Fitting a nanobody to a Nocardia SCP2 domain

How does a binder cover exposed hydrocarbon without stranding the charges beside it? Burying nonpolar side chains is favorable, but taking water from a charged group is costly unless a partner compensates. Our target, an SCP2 sterol-binding domain-containing protein from Nocardia, poses this problem on a largely helical surface.

Target sequence: MTRTLVLHAIFAEMPLRLLGDRVSGVESVVCWRIGQPQQVWTVTVAGAACTVHEGNSTVRPTVTLELETVPFLRMIAGQVGGMALMTTGRLRIKGSLTAARKIEDWFARD

Starting nanobody (VHH): DVQLQASGGGSVQAGGSLRLSCVASQNIDSFIGLGWYRQVPGSQRERVALILADITFYAGSVEGRFTISRDNAKNSIYLQMNNLKPEDSAVYYCRASLFGRYWGQGTQVTVSS

Predicted starting complex, target first:
Amino acid sequence: MTRTLVLHAIFAEMPLRLLGDRVSGVESVVCWRIGQPQQVWTVTVAGAACTVHEGNSTVRPTVTLELETVPFLRMIAGQVGGMALMTTGRLRIKGSLTAARKIEDWFARD
Amino acid sequence: DVQLQASGGGSVQAGGSLRLSCVASQNIDSFIGLGWYRQVPGSQRERVALILADITFYAGSVEGRFTISRDNAKNSIYLQMNNLKPEDSAVYYCRASLFGRYWGQGTQVTVSS
Repeated sequence: MTRTLVLHAIFAEMPLRLLGDRVSGVESVVCWRIGQPQQVWTVTVAGAACTVHEGNSTVRPTVTLELETVPFLRMIAGQVGGMALMTTGRLRIKGSLTAARKIEDWFARD
Repeated sequence: DVQLQASGGGSVQAGGSLRLSCVASQNIDSFIGLGWYRQVPGSQRERVALILADITFYAGSVEGRFTISRDNAKNSIYLQMNNLKPEDSAVYYCRASLFGRYWGQGTQVTVSS
């Protein structure tokens, strides 16, 4: 499976994680910009609802997360944390850092 | 969820080897998150190995000793466990999803000092 197809599959599975575990999301719009050329994914969390679509948000995102594909896959796999990626310059965060910290909990446990 | 059946566990002395097998009920060619997990009573389940796209990932405690592999023709994934230690004793599970909740039956690995 190509890395592009794996990104599609990961984002398609994200609502399953949020709904099933009732992980705390902020009421927020989270934009992911991954790889070169960039794939853009928007995750919207409102109450118990989570939606995911490919492309930019139609509203101003609460936070935008930008990183390359391999660092993203390593983060999803739990091999590296978001803070470590940020301090080494591999993850760029624009917007709410408080929202970004809450999103990291999505990957820390099942 | 894809049903998966883990097998190949057993008792072995420290320093020994075991190979775990997991057979899927469906074709695994297109699955993401082919992985092996382990759990001891009273602890959270820990992922020990994962295939994601063309990249393999290992927990630090098993890196260099365990090898995950797949055989699409047999709808199987494997975990080769070498240089086993008593702390590797656990029930081992396989999974074919990053975020799915189905675990199926595991296989017990017991390593004696």

All structures here are predicted, and the outcomes are computed from them rather than measured. Numbering runs sequentially along each chain, not by an antibody scheme. Every replacement is made in the binder, on the best design so far, which we call the parent.

Step 1. In CDR2, I55 rests against the target's V70. Is the I55V variant a stronger or weaker binder than the parent? Result: weaker, by prediction, so the parent stays. No reliable bound arrangement emerges. The shorter side chain may give up contact that this particular parent needs.

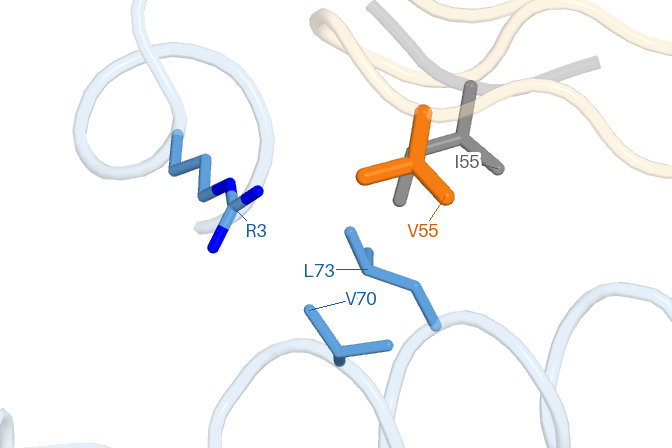
I55V near the target's R3, V70 and L73, with the old side chain gray, the new one orange and target residues blue. Each close-up shows one of several predicted models, with close polar atoms joined by dashes; the discussion ignores those that don't recur across predictions.

Step 2. Next door, D54 forms a salt bridge with the target's R3. How does D54P compare with the parent in affinity? Result: it is predicted to fall short and is dropped. The model cannot place it with confidence. Proline removes the charge and constrains the backbone, and either could be responsible.

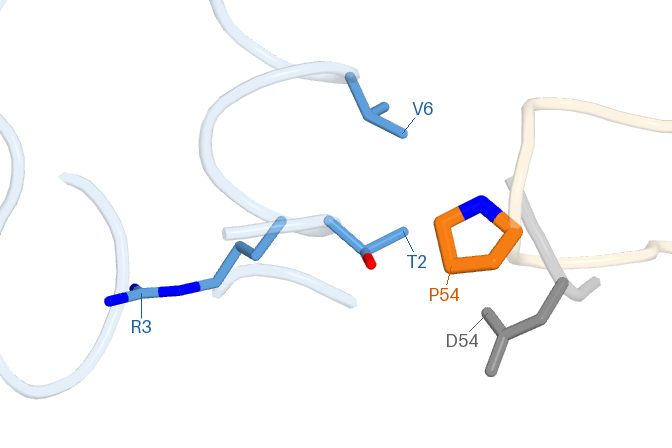
D54P with the target's T2, R3 and V6.

Step 3. Y58, also in CDR2, only grazes the target's Q79. True or false: Y58H binds less tightly than the parent? Result: true, as modelled, and we keep tyrosine. The variant's placement is uncertain, which so light a contact does not explain.

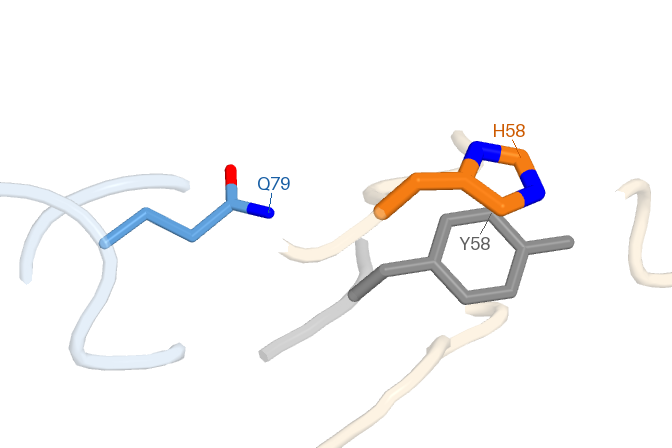
Y58H with the target's Q79.

Step 4. S30 in CDR1 brushes the target's M1. What is your verdict on S30I: tighter, looser or the same? Result: looser, the prediction says, so serine stays. No dependable complex appears. A bulky nonpolar group may suit this peripheral position poorly, though the contacts offer little evidence.

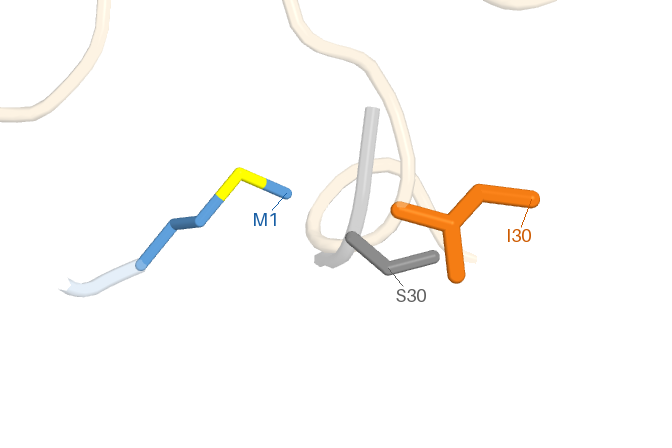
S30I with the target's M1.

Step 5. Return to I55, lying against the target's V70. Does I55M improve or worsen binding? Result: it improves predicted binding and becomes the parent. M55 reaches the target's L73 and R74 as well as V70, and the binder's R95 gains a salt bridge to the target's D110. A longer, flexible side chain plausibly follows this helix better in these surroundings.

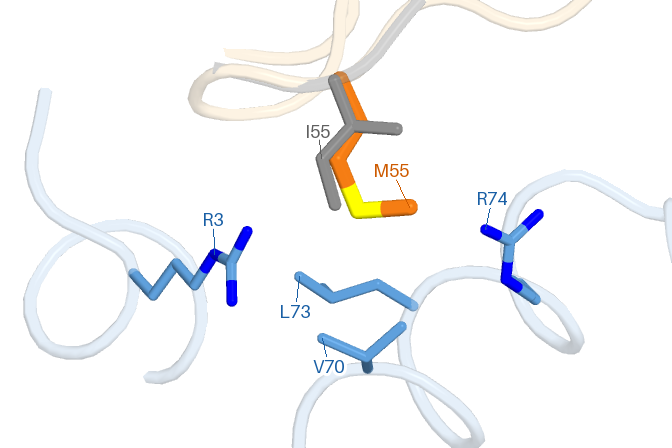
I55M with the target's R3, V70, L73 and R74.

Step 6. Take L52Y, Y58F, S97P and L98V together. In CDR2, L52 contacts the target's V6, L73 and I76, while the Y58 backbone hydrogen-bonds to its Q79. In CDR3, S97 and the L98 backbone hydrogen-bond to the target's E13, and L98 also meets its I76. Is the set positive, negative or null for affinity? Result: strongly negative in the prediction, and discarded. The binding geometry is unresolved. Tyrosine might crowd the nonpolar patch, and proline cannot donate a hydrogen bond, but no single culprit is isolated.

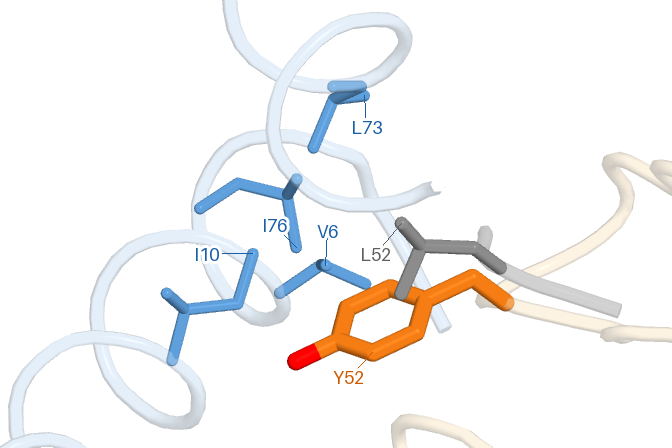
L52Y with the target's V6, I10, L73 and I76, the variant laid onto the parent's pose.

Step 7. Now consider S30Y, F57W, F99L and G100S. S30 skims the target's M1, and F57 in CDR2 covers its R74, A77 and Q79. In CDR3, F99 lies against the target's E13, M14 and R17, with a backbone hydrogen bond to E13, while G100 lightly meets its E13 and L16. Stronger or weaker? Result: much weaker, as computed, so the parent stands. The variant finds no convincing position. Resizing two contacting aromatics could spoil the fit, but we cannot apportion blame.

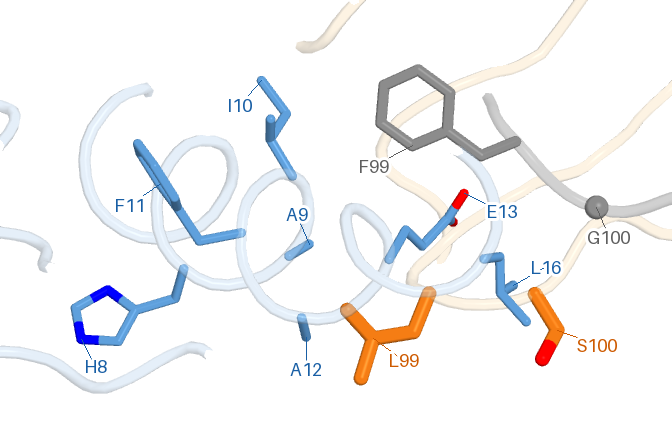
F99L and G100S with the target's H8 through E13 and L16, the variant laid onto the parent's pose.

Step 8. Combine I32L, M55V and F57M. I32 in CDR1 touches the target's M1, V6, A9, I10 and E13; M55 meets its V70, L73 and R74; F57 covers its R74, A77 and Q79. How does this variant compare? Result: it is predicted to outperform the parent and replaces it. L32 keeps the target's V6, A9 and I10, V55 keeps only V70, and M57 retains the ring's partners. The binder's D29 gains a hydrogen bond to the target's M1 backbone, while its L50, L52 and L98 lose contacts. These changes do not readily explain the gain. Notice that valine at 55, unfavorable in step 1, is acceptable in this company.

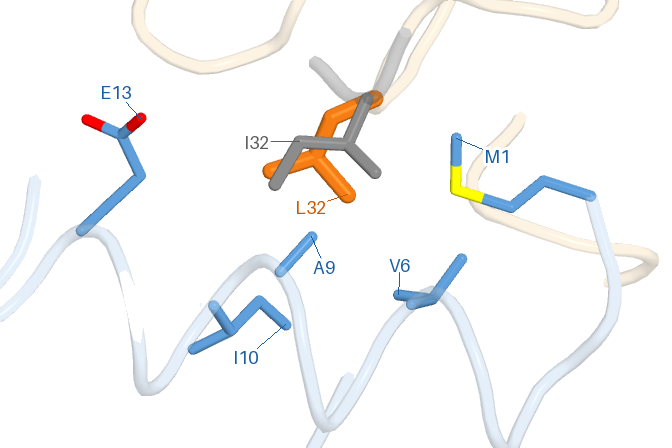
I32L with the target's M1, V6, A9, I10 and E13.

Step 9. In this parent, S97 has no persistent contact with the target. True or false: S97R binds less tightly? Result: false; it is predicted to bind far more tightly and is carried forward. R97 forms a salt bridge with the target's E13. The target's D110 gains a hydrogen bond from the binder's Y37, a salt bridge from R47 and packing from L98, although L32 and F99 each give up a contact. A long, positive side chain probably anchors CDR3 beside these acids.

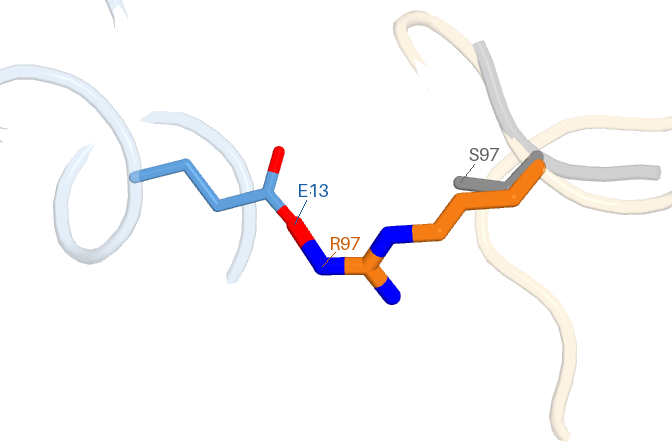
S97R with the target's E13.

Step 10. F99 now sits against the target's R17, I76, R109 and D110, and its backbone hydrogen-bonds to D110. Is F99L tighter, looser or the same? Result: looser in the model, so phenylalanine stays. L99 holds no lasting contact, the binder's Y37 and L98 let go of the target's D110, and R97 comes near the target's like-charged R17. The broad ring may help seat the whole loop.

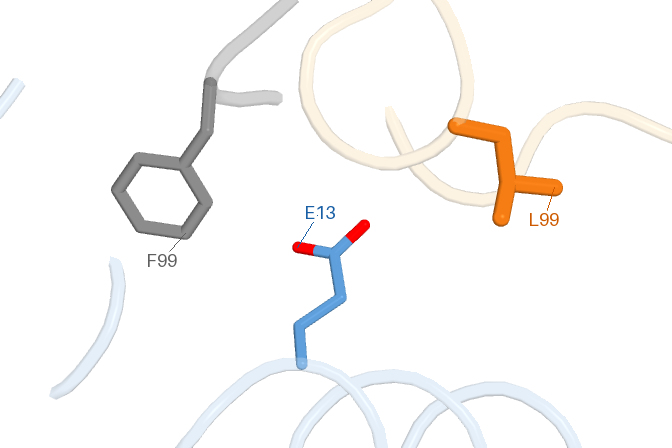
F99L with the target's E13, the parent laid onto the new pose.

Step 11. F99G removes that same side chain altogether. Does it improve or worsen binding? Result: it worsens predicted binding and is set aside. G99 merely grazes the target's E13. The binder's Y37 and L98 again lose the target's D110, and R97 again approaches its R17. New contacts, R97 with the target's D110 and V55 with its L73, apparently cannot compensate for the ring.

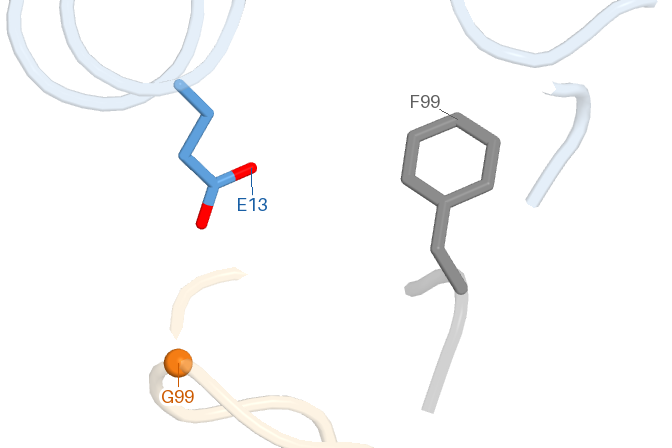
F99G with the target's E13, the parent laid onto the new pose.

Step 12. Try L32E, L52I, D54E and Y58V. L32 contacts the target's V6 and A9, L52 its V6 and L73, D54 pairs with its R3, and the Y58 backbone bonds to its Q79. Positive, negative or null? Result: markedly negative for predicted affinity, leaving the parent unchanged. No trustworthy docking results. Putting glutamate against nonpolar residues at position 32 is a reasonable suspect, though it is not tested alone.

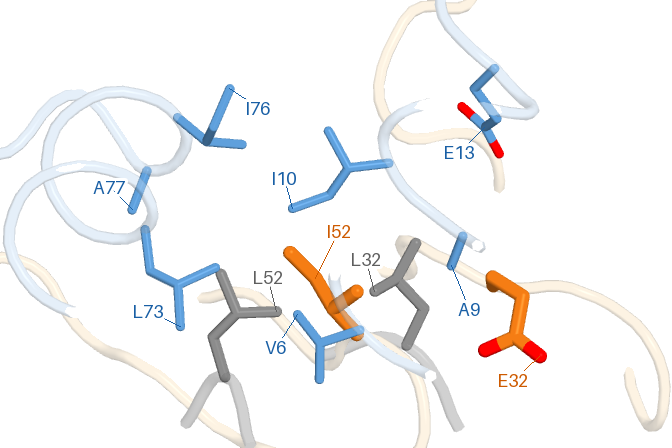
L32E and L52I with the target's V6, A9, I10, E13, L73, I76 and A77.

Step 13. What of T56Q, R97H and L98Q? T56 in CDR2 brushes the target's R74, R97 pairs with its E13, and L98 leans on its D110. Stronger or weaker? Result: far weaker by prediction, and not retained. Q56 still brushes the target's R74, Q98 skims its E13, and H97 contacts its D110, hydrogen-bonding to the backbone. The binder's L32 and F99 gain packing, but D29, R47 and L52 lose contacts. Histidine is shorter and mostly neutral, so the lost salt bridge to the target's E13 probably contributes.

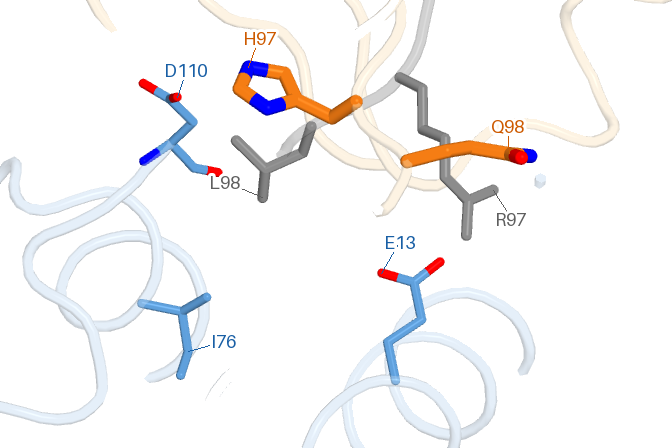
R97H and L98Q with the target's E13, I76 and D110.

Step 14. R97V alone replaces the arginine paired with the target's E13. How does it compare with the parent? Result: it falls far short in predicted affinity, so arginine remains. V97 only skirts the target's E13 and R17. The binder's F99 picks up the target's A9, but D29, R47 and L52 lose the same contacts as in step 13. Serine, histidine and valine together suggest that this position needs both reach and positive charge.

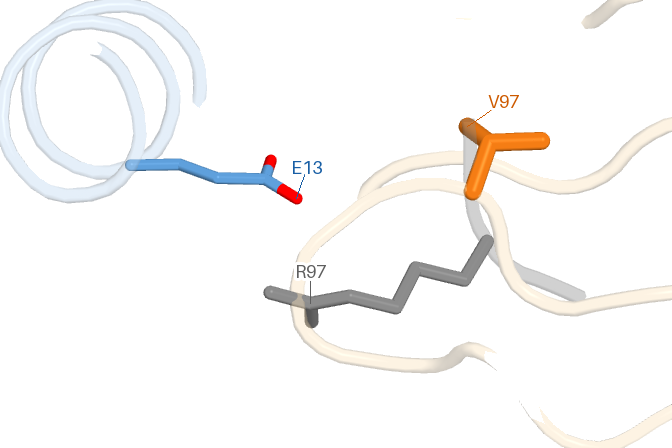
R97V with the target's E13.

Step 15. Consider S30Q, F31I, A53P and F99M. S30 and F31 in CDR1 lightly touch the target's M1, A53 in CDR2 meets its R3 and V6, and F99 contacts its R17, I76, R109 and D110. True or false: this variant binds less tightly? Result: true, by a wide predicted margin, and it is dropped. Its position on the target is uncertain. Losing the ring at 99 fits the earlier steps, although the other replacements may also matter.

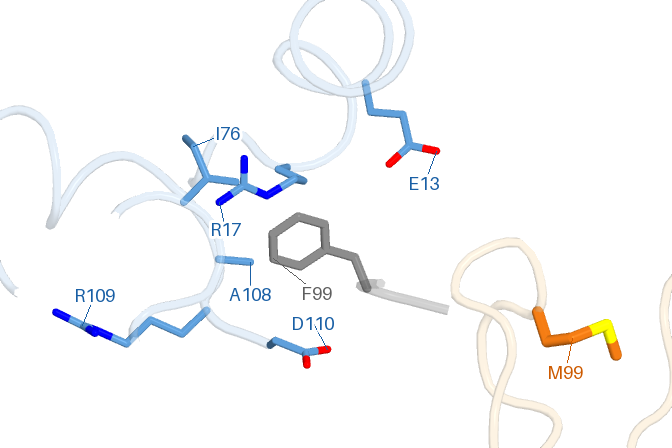
F99M with the target's E13, R17, I76, A108, R109 and D110, the variant laid onto the parent's pose.

Step 16. S30 still sits at the fringe, just reaching the target's M1. Is S30Y by itself tighter, looser or the same? Result: looser, as computed, and we keep serine. Y30 makes the same faint contact, so the added bulk gains no packing. The contacts do not explain the decline.

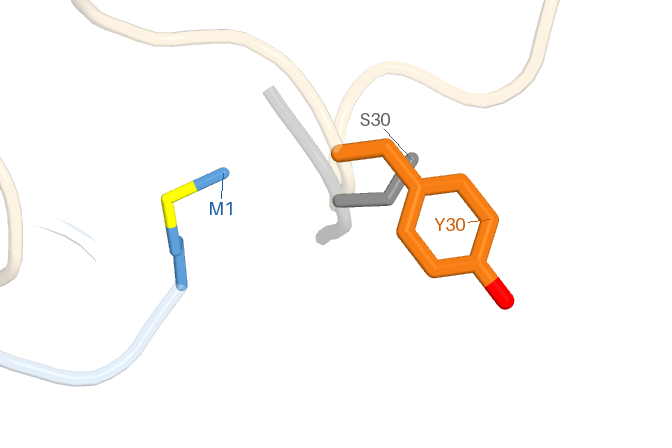
S30Y with the target's M1.

Step 17. Take L32I, L52M, T56N and G100E. L32 contacts the target's V6 and A9, L52 its V6 and L73, T56 grazes its R74, and G100 has no stable partner. Does the set improve or worsen binding? Result: it improves predicted binding and becomes the parent. I32 meets the target's M1 and V6, M52 its I10, and N56 still grazes its R74; E100 has no stable partner either. The binder's R97 adds a salt bridge to the target's D110, and F99 gains its A12 and E13. The binder's Y37 and R47 lose their bonds to that aspartate, and D29 loses a backbone-to-backbone bond with the target's M1. The interface may simply settle better, and no single replacement can claim the credit.

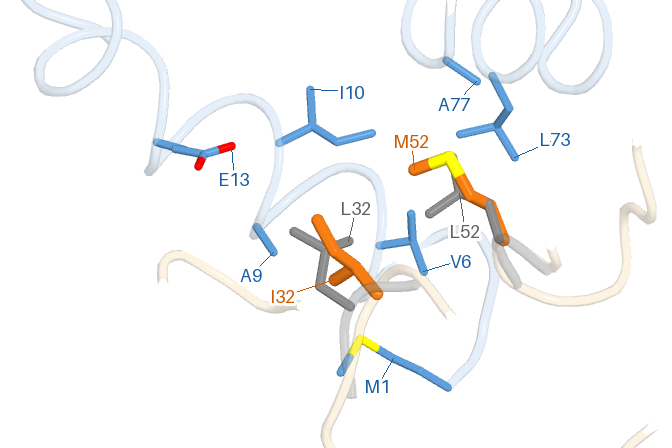
L32I and L52M with the target's M1, V6, A9, I10, E13, L73 and A77.

The step 17 design is the best overall, with a confidently modelled interface and far better predicted binding than the start. It carries L52M, I55V, T56N, F57M, S97R and G100E, with position 32 back at isoleucine.

Final sequence: DVQLQASGGGSVQAGGSLRLSCVASQNIDSFIGLGWYRQVPGSQRERVALIMADVNMYAGSVEGRFTISRDNAKNSIYLQMNNLKPEDSAVYYCRARLFERYWGQGTQVTVSS

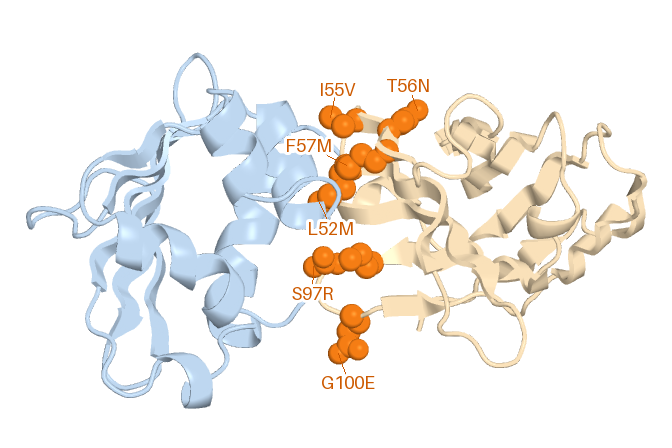
The final complex, with the target pale blue, the binder pale orange and side chains that differ from the start as orange spheres.

So what does this target want? The predictions favor positive charge facing its E13 and D110. The binder's R97 is the best-supported choice and bridges both acids, as does R101, while R95 pairs with D110. The target's nearby R17 is a potential source of repulsion. Phenylalanine is favored at binder position 99, where it finally lies against the target's A12 and E13.

Elsewhere, the predictions favor nonpolar side chains at binder positions 32 and 52 for the target's M1, V6 and I10, at 55 for its V70, and at 57 for its R74, A77 and Q79, with the best size depending on the neighbors. Polar contacts complete the modelled interface: the binder's D54 with the target's R3, D29 and R47 with the target's backbone at M1 and A77, and the Y58 backbone with its Q79.

The predictions disfavor removing the arginine at binder position 97 or the ring at 99, adding bulk at 30, and placing proline at 54 or histidine at 58. They also warn, less firmly, against charge at 32.